User: What is the target, and where on it does the binder sit? These are the sequences.

Target: MSMLTALIADDERLMREQLRAALERVWPELEIVAEARDGGQAVELARAYRPDLAFLDITMPVQSGIAAAMELDGLCPVVFVTAYDQYAIQAFEEGAIDYLLKPVEDDRLARTRQRWQQRAPEAAAPTGSPRCGS

Starting nanobody: QVKLEESGGGLVQAGGSLRLSCAASGSVSSIAEIGWFRQAPGKEREFVADINLRKGRIYYADSVKGRFTIYRDNYKNTVYLQMNSLKPEDTAVYYCNAESRYTVDDYWGQGTQVTVSS

Folding the sequences together gives this model.
Amino acid sequence: MSMLTALIADDERLMREQLRAALERVWPELEIVAEARDGGQAVELARAYRPDLAFLDITMPVQSGIAAAMELDGLCPVVFVTAYDQYAIQAFEEGAIDYLLKPVEDDRLARTRQRWQQRAPEAAAPTGSPRCGS
Amino acid sequence: QVKLEESGGGLVQAGGSLRLSCAASGSVSSIAEIGWFRQAPGKEREFVADINLRKGRIYYADSVKGRFTIYRDNYKNTVYLQMNSLKPEDTAVYYCNAESRYTVDDYWGQGTQVTVSS
């Protein structure tokens, strides 16, 4: 059994708390190891903690979630969690695992878990090690 | 460092009003959100209201919507909680909380007692 880890990034603390609570209900094997308030910090923490995936809001200060996801390309798979639906096509073109609209519903988040499990980070065959960095 | 000091608590009859103040000092430019939480005896601390200073977005707990208003003084480092139509169920110690703009670290005040008599 592997320990799965994640990072959450959102400028609003209630949004981070709501997502954490939903993940604890829906995806209990996923441990949140870092939280960020902006895209720059998200990139720094993803490089430091090397989580298996990152949940990013798109509209964050300093650096947007889309810009942060571009820096994490090849390092950490991304799920976007946002109030806005107009970026969904761009998000999937950038290789995001999923794009979730707030408020995040448990059934919808469960499908994200299934997508991650079926995709199994690009090294699907050999290991459960972290997919962010190195 | 950020320091938070609450004031304005007290005893009030049901239906009355109080205004709480949260005065911030120190590295106040580093604050991204300020909010209010409360804790009644024997219960867990619960969210009351929050204001995101960058976006201006305000949130309230469902139990206080329409009765409480959070706002800031543009010329002071102070956030207020106007509490109207108070109920005995609002009796609690009210805490101010500030979250940093650079991290998820937060700061708590020492709390101010609000008591609503029936």
């Amino acid at each position: 059994m592997s320990m799965l880890t994640a990072l959450i990034a959102d400028d609003e603390r209630l949004m981070r708390e709501q997502l954490r609570a939903a993940l604890e209900r829906v995806w209990p094997e996923l441990e949140i190891v870092a939280e960020a308030r902006d895209g720059g910090q998200a990139v720094e923490l993803a490089r430091a903690y090397r989580p298996d995936l990152a949940f990013l809001d798109i509209t964050m200060p300093v650096q947007s979630g889309i810009a942060a996801a571009m820096e994490l390309d090849g390092l950490c798979p991304v799920v976007f969690v946002t109030a806005y639906d107009q970026y969904a096509i761009q998000a999937f073109e950038e290789g995001a695992i999923d794009y979730l609209l707030k408020p995040v519903e448990d059934d919808r988040l469960a499908r994200t878990r299934q997508r991650w499990q079926q995709r199994a980070p690009e090294a699907a065959a050999p290991t459960g090690s972290p997919r962010c960095g190195s | 460092q950020v320091k938070l000091e609450e004031s304005g608590g007290g005893l009030v009859q049901a239906g009355g009003s109080l205004r709480l103040s949260c005065a911030a000092s120190g590295s106040v430019s580093s604050i991204a959100e300020i909010g209010w939480f409360r804790q009644a005896p024997g219960k867990e601390r619960e969210f009351v209201a929050d204001i995101n200073l960058r976006k201006g977005r305000i949130y309230y707990a469902d139990s206080v919507k329409g009765r409480f208003t959070i706002y800031r003084d543009n010329y002071k480092n102070t956030v207020y909680l106007q509490m109207n139509s108070l109920k005995p169920e609002d009796t609690a110690v009210y805490y101010c909380n500030a979250e940093s703009r650079y991290t998820v670290d937060d700061y708590w005040g020492q709390g101010t007692q609000v008591t609503v008599s029936s």

Reply: The target is YehT, a probable bacterial transcriptional regulator, and this sequence may be just one domain of it. The site takes in helical residues R13 to R16 and Q41, strand residues D10, E35 and A36, and loop residues D11, E12, R37, D38, D57, T59 to P61 and K102.

Every structure and binding outcome here is computed from a model of the interface, not measured. Numbering runs sequentially along each chain, with no antibody scheme. Edits are always to the binder, and each mutant is compared with the parent, the best design so far.

User: What does E to G at position 33, in CDR1, do?

Reply: It is predicted to weaken binding, so the parent keeps E33. Glycine removes a negative charge and loosens the backbone, but neither the starting design nor this mutant docks reliably, so contacts cannot say which matters.

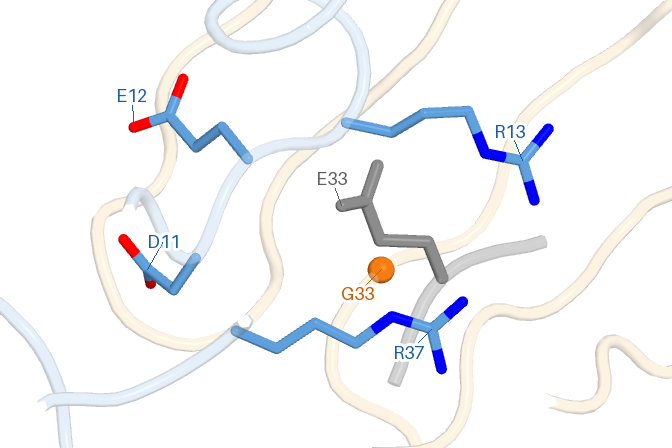
E to G at position 33 near target D11, E12, R13 and R37, with the old side chain gray, the new one orange and the target's residues blue. In every panel, a dashed line is a polar contact in that particular model; the discussion ignores those that don't recur across predictions.

User: And S to Q at position 100, in CDR3?

Reply: Computed binding is about the same, and the edit is not kept. Q100 hydrogen-bonds through its backbone to target R37, whereas the parent has no dependable pose. That bond does not use the longer side chain.

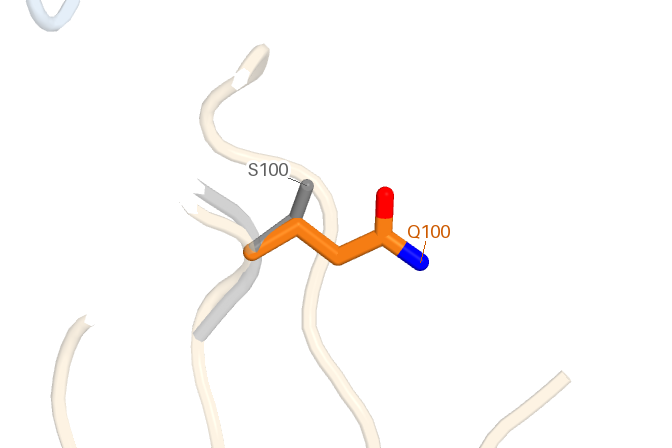
S to Q at position 100, with no target residue close enough to draw.

User: What about S to A at position 100?

Reply: Predicted binding hardly moves, so S100 stays. The placement is uncertain with or without the serine hydroxyl. With both a smaller and a larger residue tolerated, this side chain seems to matter little here.

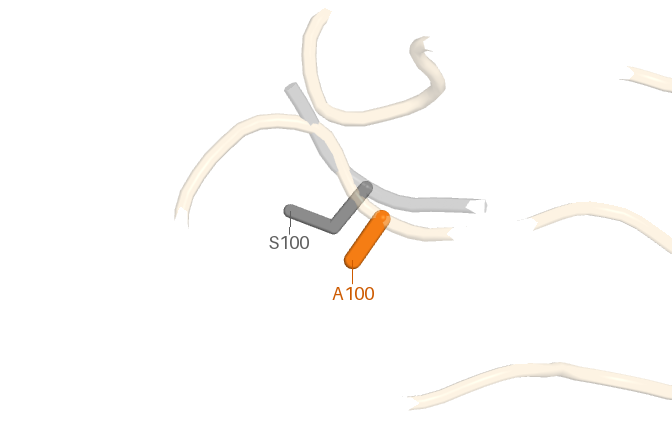
S to A at position 100, with no target residue near enough to be shown.

User: How does N to K at position 52, in CDR2, fare?

Reply: It underperforms in silico and is dropped. A long, positive side chain replaces a short, neutral amide, but with neither version convincingly placed, the cause is unclear.

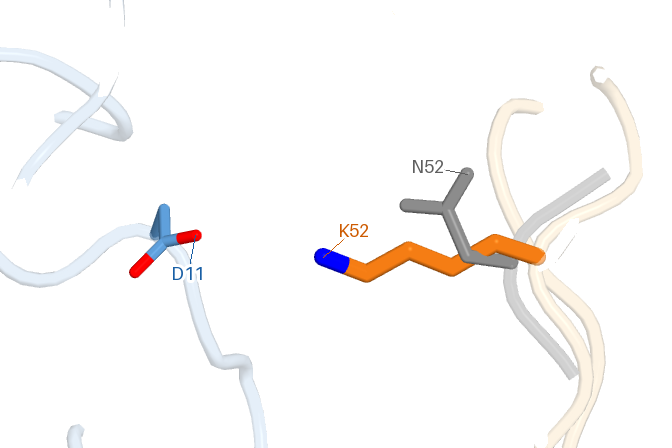
N to K at position 52 near target D11, with the old binder laid onto the new pose.

User: What happens with E to D at position 33?

Reply: This is a poorer predicted binder, so E33 remains. Again there are no trustworthy contacts to compare. Aspartate keeps the charge but is one carbon shorter, which suggests that glutamate's reach matters.

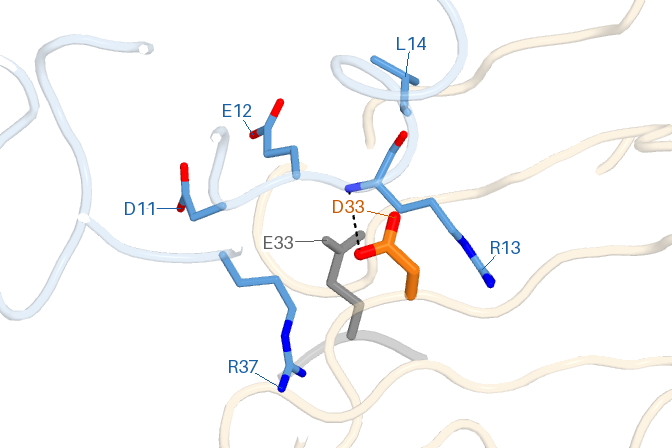
E to D at position 33, with target D11, E12, R13, L14 and R37.

User: And R to H at position 57, in CDR2?

Reply: That edit is predicted to stabilize the complex, and the mutant becomes the parent. The binder now has a credible pose, with H57 lying against target E12 and hydrogen-bonding to it. A compact ring that can donate a hydrogen bond may fit beside this carboxylate better than a long, flexible arginine.

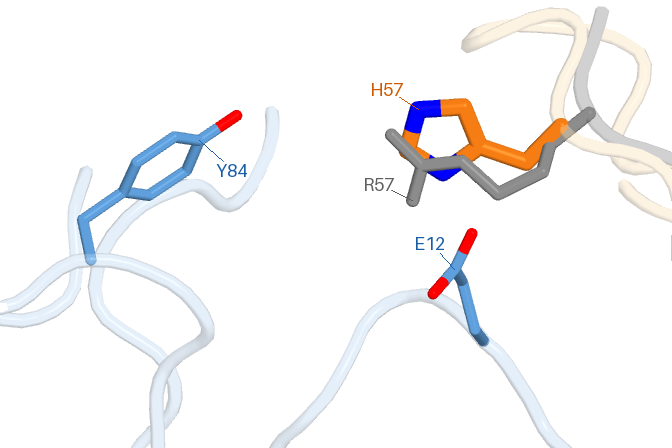
R to H at position 57, with target E12 and Y84.

User: What does Y to L at position 59, also in CDR2, do?

Reply: Computed binding goes down sharply, and the parent keeps Y59. The tyrosine hydrogen-bonds to target E12 and rests against E12, L14 and M15, while the leucine mutant cannot be placed with confidence. Leucine is hydrophobic but lacks both the hydroxyl and the broad ring, which probably suit this part-polar, part-greasy patch.

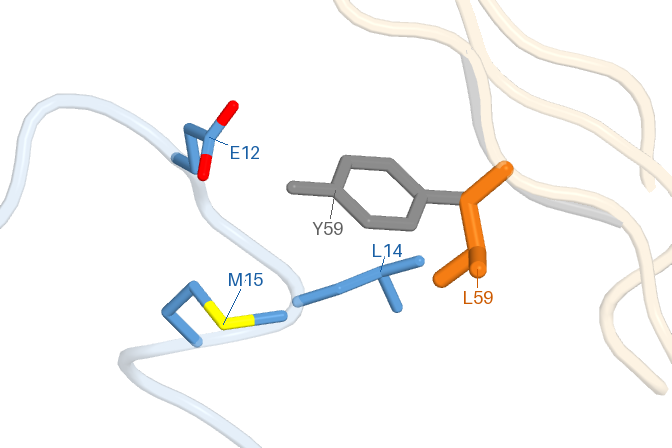
Y to L at position 59 with target E12, L14 and M15, the mutant laid onto the parent's pose.

User: How about T to S at position 103, in CDR3?

Reply: Predicted binding is essentially unchanged, so T103 stays. Either residue only grazes target R37 and Q41. Elsewhere, binder framework residue F37 comes to rest against target R13, with no evident benefit.

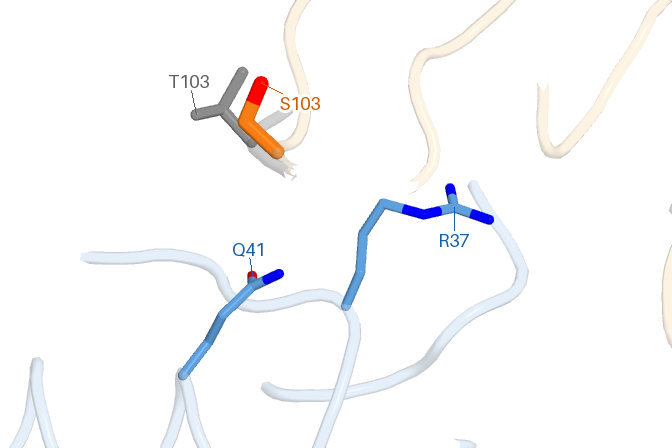
T to S at position 103, with target R37 and Q41.

User: And R to F at position 54, in CDR2?

Reply: The mutant performs on a par with the parent in silico and is not adopted. R54 leans on target P61, whereas F54 finds no lasting contact. The arginine's contact therefore seems dispensable.

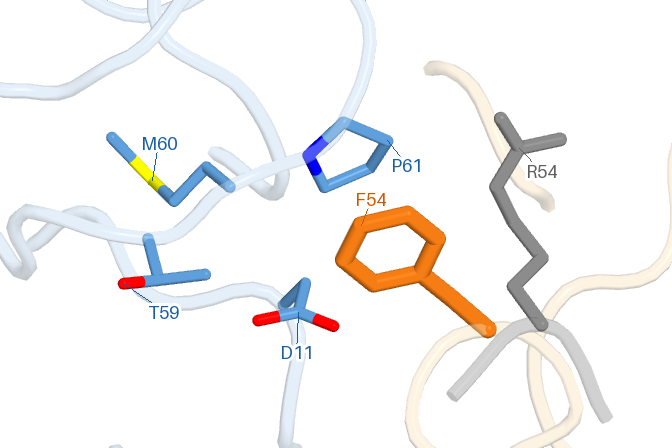
R to F at position 54, with target D11, T59, M60 and P61.

User: What about N to T at position 52, R to F at position 54 and S to Q at position 100 together?

Reply: The combination is predicted to strengthen binding, and all three edits pass into the parent. N52 hydrogen-bonds to target D11, including its backbone, while T52 instead touches and hydrogen-bonds to E12. F54 now lies across target T59, M60 and P61, a largely nonpolar surface suited to an aromatic ring, where R54 reaches only P61. Position 100 keeps its backbone bond to target R37.

Perhaps threonine lets the loop settle so that the ring can pack. It is not tested alone, though, so the credit belongs to the set.

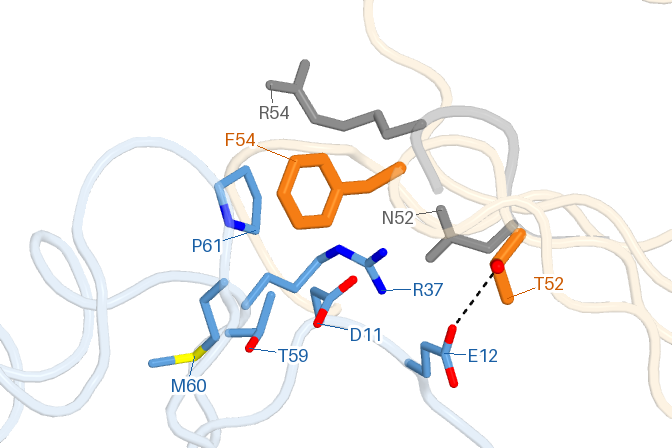
R to F at position 54 and N to T at position 52, with target D11, E12, R37, T59, M60 and P61.

User: What comes of G to A at position 35, T to N at position 52 and R to H at position 101?

Reply: Together they are predicted to destabilize the complex, and none is kept. Position 52 gives up target E12 for a hydrogen bond to the backbone of D11. Before and after, position 35 in CDR1 only brushes target R13, and position 101 in CDR3 only brushes target R37 and D38.

The grip on R13 also changes: binder E33 loses its salt bridge to it and N97 its backbone hydrogen bond, while E99 gains a salt bridge. That may be a poor trade, but no single edit can be blamed.

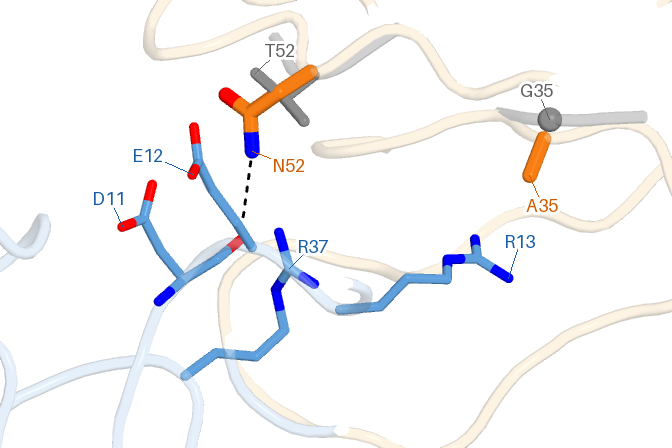
T to N at position 52 and G to A at position 35, with target D11, E12, R13 and R37.

User: And E to W at position 33, N to W at position 97 and Q to D at position 100?

Reply: This mutant is a far poorer predicted binder, so the parent stands. In the parent, E33 forms salt bridges with target R13 and R37, hydrogen-bonds to the R13 backbone and sits against E12 and R13. N97 in CDR3 also hydrogen-bonds to R13, and the Q100 backbone to R37. The mutant has no reliable pose. The bulky tryptophans plausibly crowd this polar network, though their effects cannot be separated from the aspartate's.

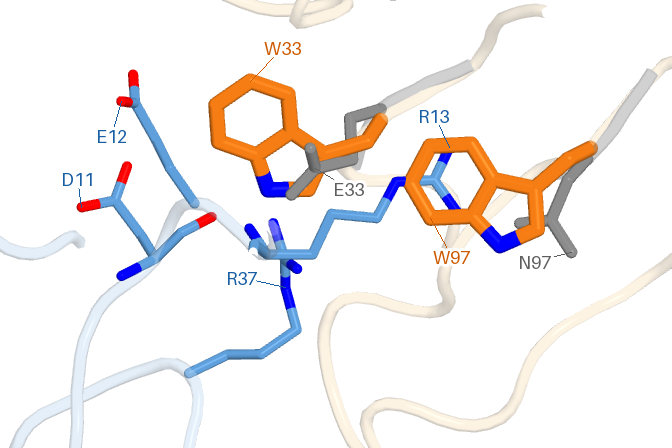
E to W at position 33 and N to W at position 97 with target D11, E12, R13 and R37, the mutant laid onto the parent's pose.

User: What does A to T at position 98, in CDR3, do?

Reply: Computed binding goes up, and T98 is carried forward. Both residues have only marginal contact with target R13, so local contacts do not explain the gain. Over in CDR2, binder K55 picks up a salt bridge to target D10 and stops packing against D11, which hints at an indirect shift in how the binder sits.

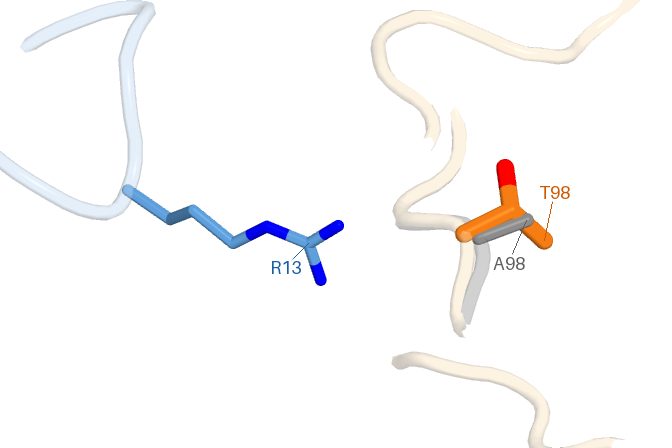
A to T at position 98, with target R13.

User: How about A to E at position 32, F to K at position 54 and K to R at position 55?

Reply: The set is predicted to weaken binding greatly and is discarded. In the parent, A32 in CDR1 skims target R37, and F54 covers target T59 to P61. K55 forms salt bridges with target D10, D11 and D57, lies against E12 and T59, and hydrogen-bonds to the T59 backbone, despite the like charge of target K102 nearby.

The mutant no longer docks convincingly. Arginine's wider head may not fit that acidic pocket, lysine cannot replace a ring, and glutamate adds bulk and charge. Any of these could be responsible.

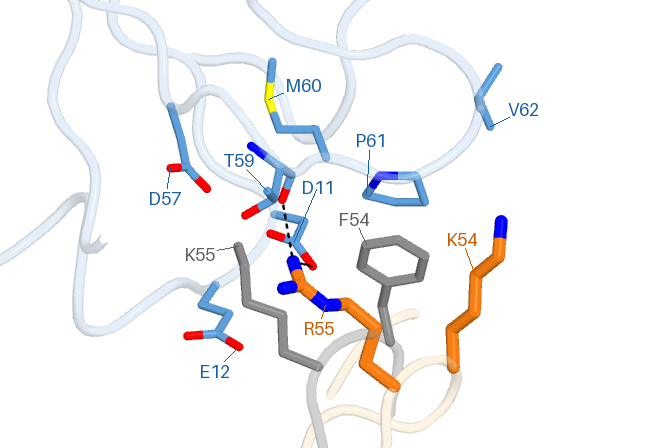
K to R at position 55 and F to K at position 54, with target D11, E12, D57, T59, M60, P61 and V62.

User: And E to L at position 33?

Reply: It underperforms badly in silico, so E33 is retained. Leucine can reproduce neither the salt bridges to target R13 and R37 nor a side-chain hydrogen bond to the R13 backbone, and the pose becomes uncertain. Taken with glycine and aspartate, this suggests the position needs both negative charge and length.

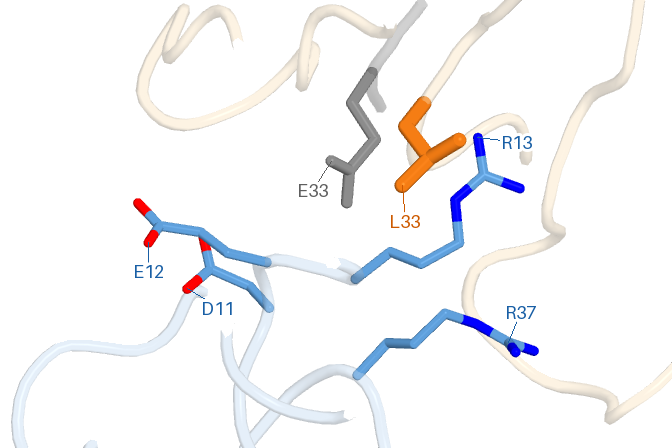
E to L at position 33, with target D11, E12, R13 and R37.

User: What does T to S at position 103 do on the current parent?

Reply: Here it outperforms in silico, and S103 is kept. Both side chains still just graze target R37 and Q41, so the contacts offer no explanation. The same edit is neutral on an earlier parent, so its effect may depend on the surrounding sequence.

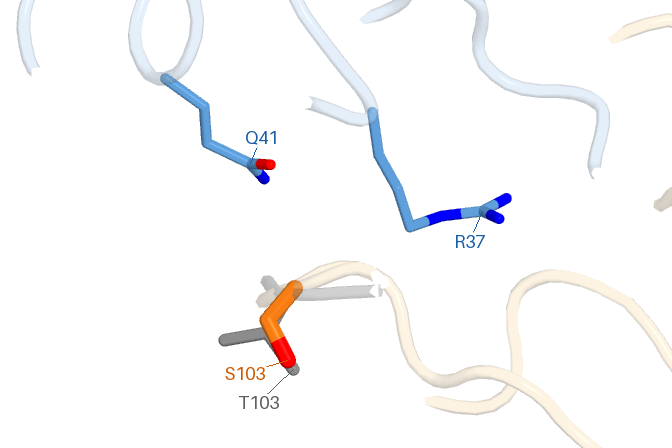
T to S at position 103, with target R37 and Q41 drawn.

User: Which design is best overall?

Reply: That last mutant, a far better predicted binder than the start, with a confidently modelled interface. It carries T52, F54, H57, T98, Q100 and S103.

Final nanobody: QVKLEESGGGLVQAGGSLRLSCAASGSVSSIAEIGWFRQAPGKEREFVADITLFKGHIYYADSVKGRFTIYRDNYKNTVYLQMNSLKPEDTAVYYCNTEQRYSVDDYWGQGTQVTVSS

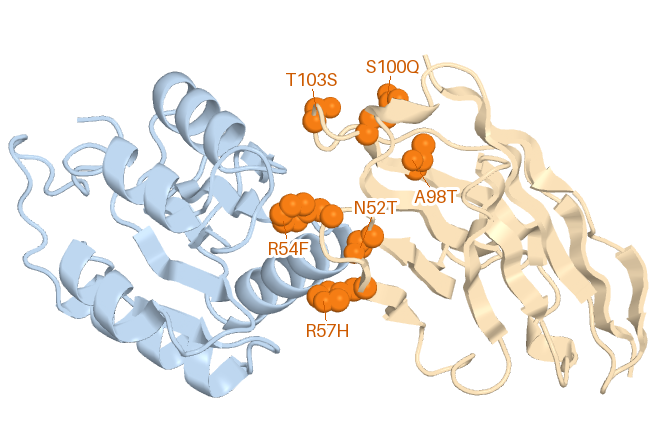
The whole final complex, with the target pale blue, the binder pale orange and the side chains that differ from the start as orange spheres.

User: So what does this target want from a binder?

Reply: The predictions favor acidic and polar groups around target R13. Binder E33 bridges R13 and R37, D50 pairs with R13, N97 hydrogen-bonds to it and F37 packs against it, while E99 pairs with target R16 and R37.

For target E12, they favor hydrogen-bond donors that also pack: binder T52, H57 and Y59. Binder K55 supplies a positive charge for target D10, D11 and D57. Aromatic rings cover the nonpolar patches, with binder Y59 on target L14 and M15, F47 on L14, and F54 on T59 to P61. Binder positions 100 to 102 reach target R37 and Q41 through their backbone, and V104 rests on target R16, E35 and A36. Several of these residues are never edited alone, so their roles rest on modelled contacts. T98 and S103 are favored without a clear direct role.

The predictions argue against shortening or neutralizing E33, replacing Y59 with leucine, or putting lysine at position 52. Less certainly, since these edits come in groups, they disfavor bulky rings around target R13 and changing binder F54 and K55 together.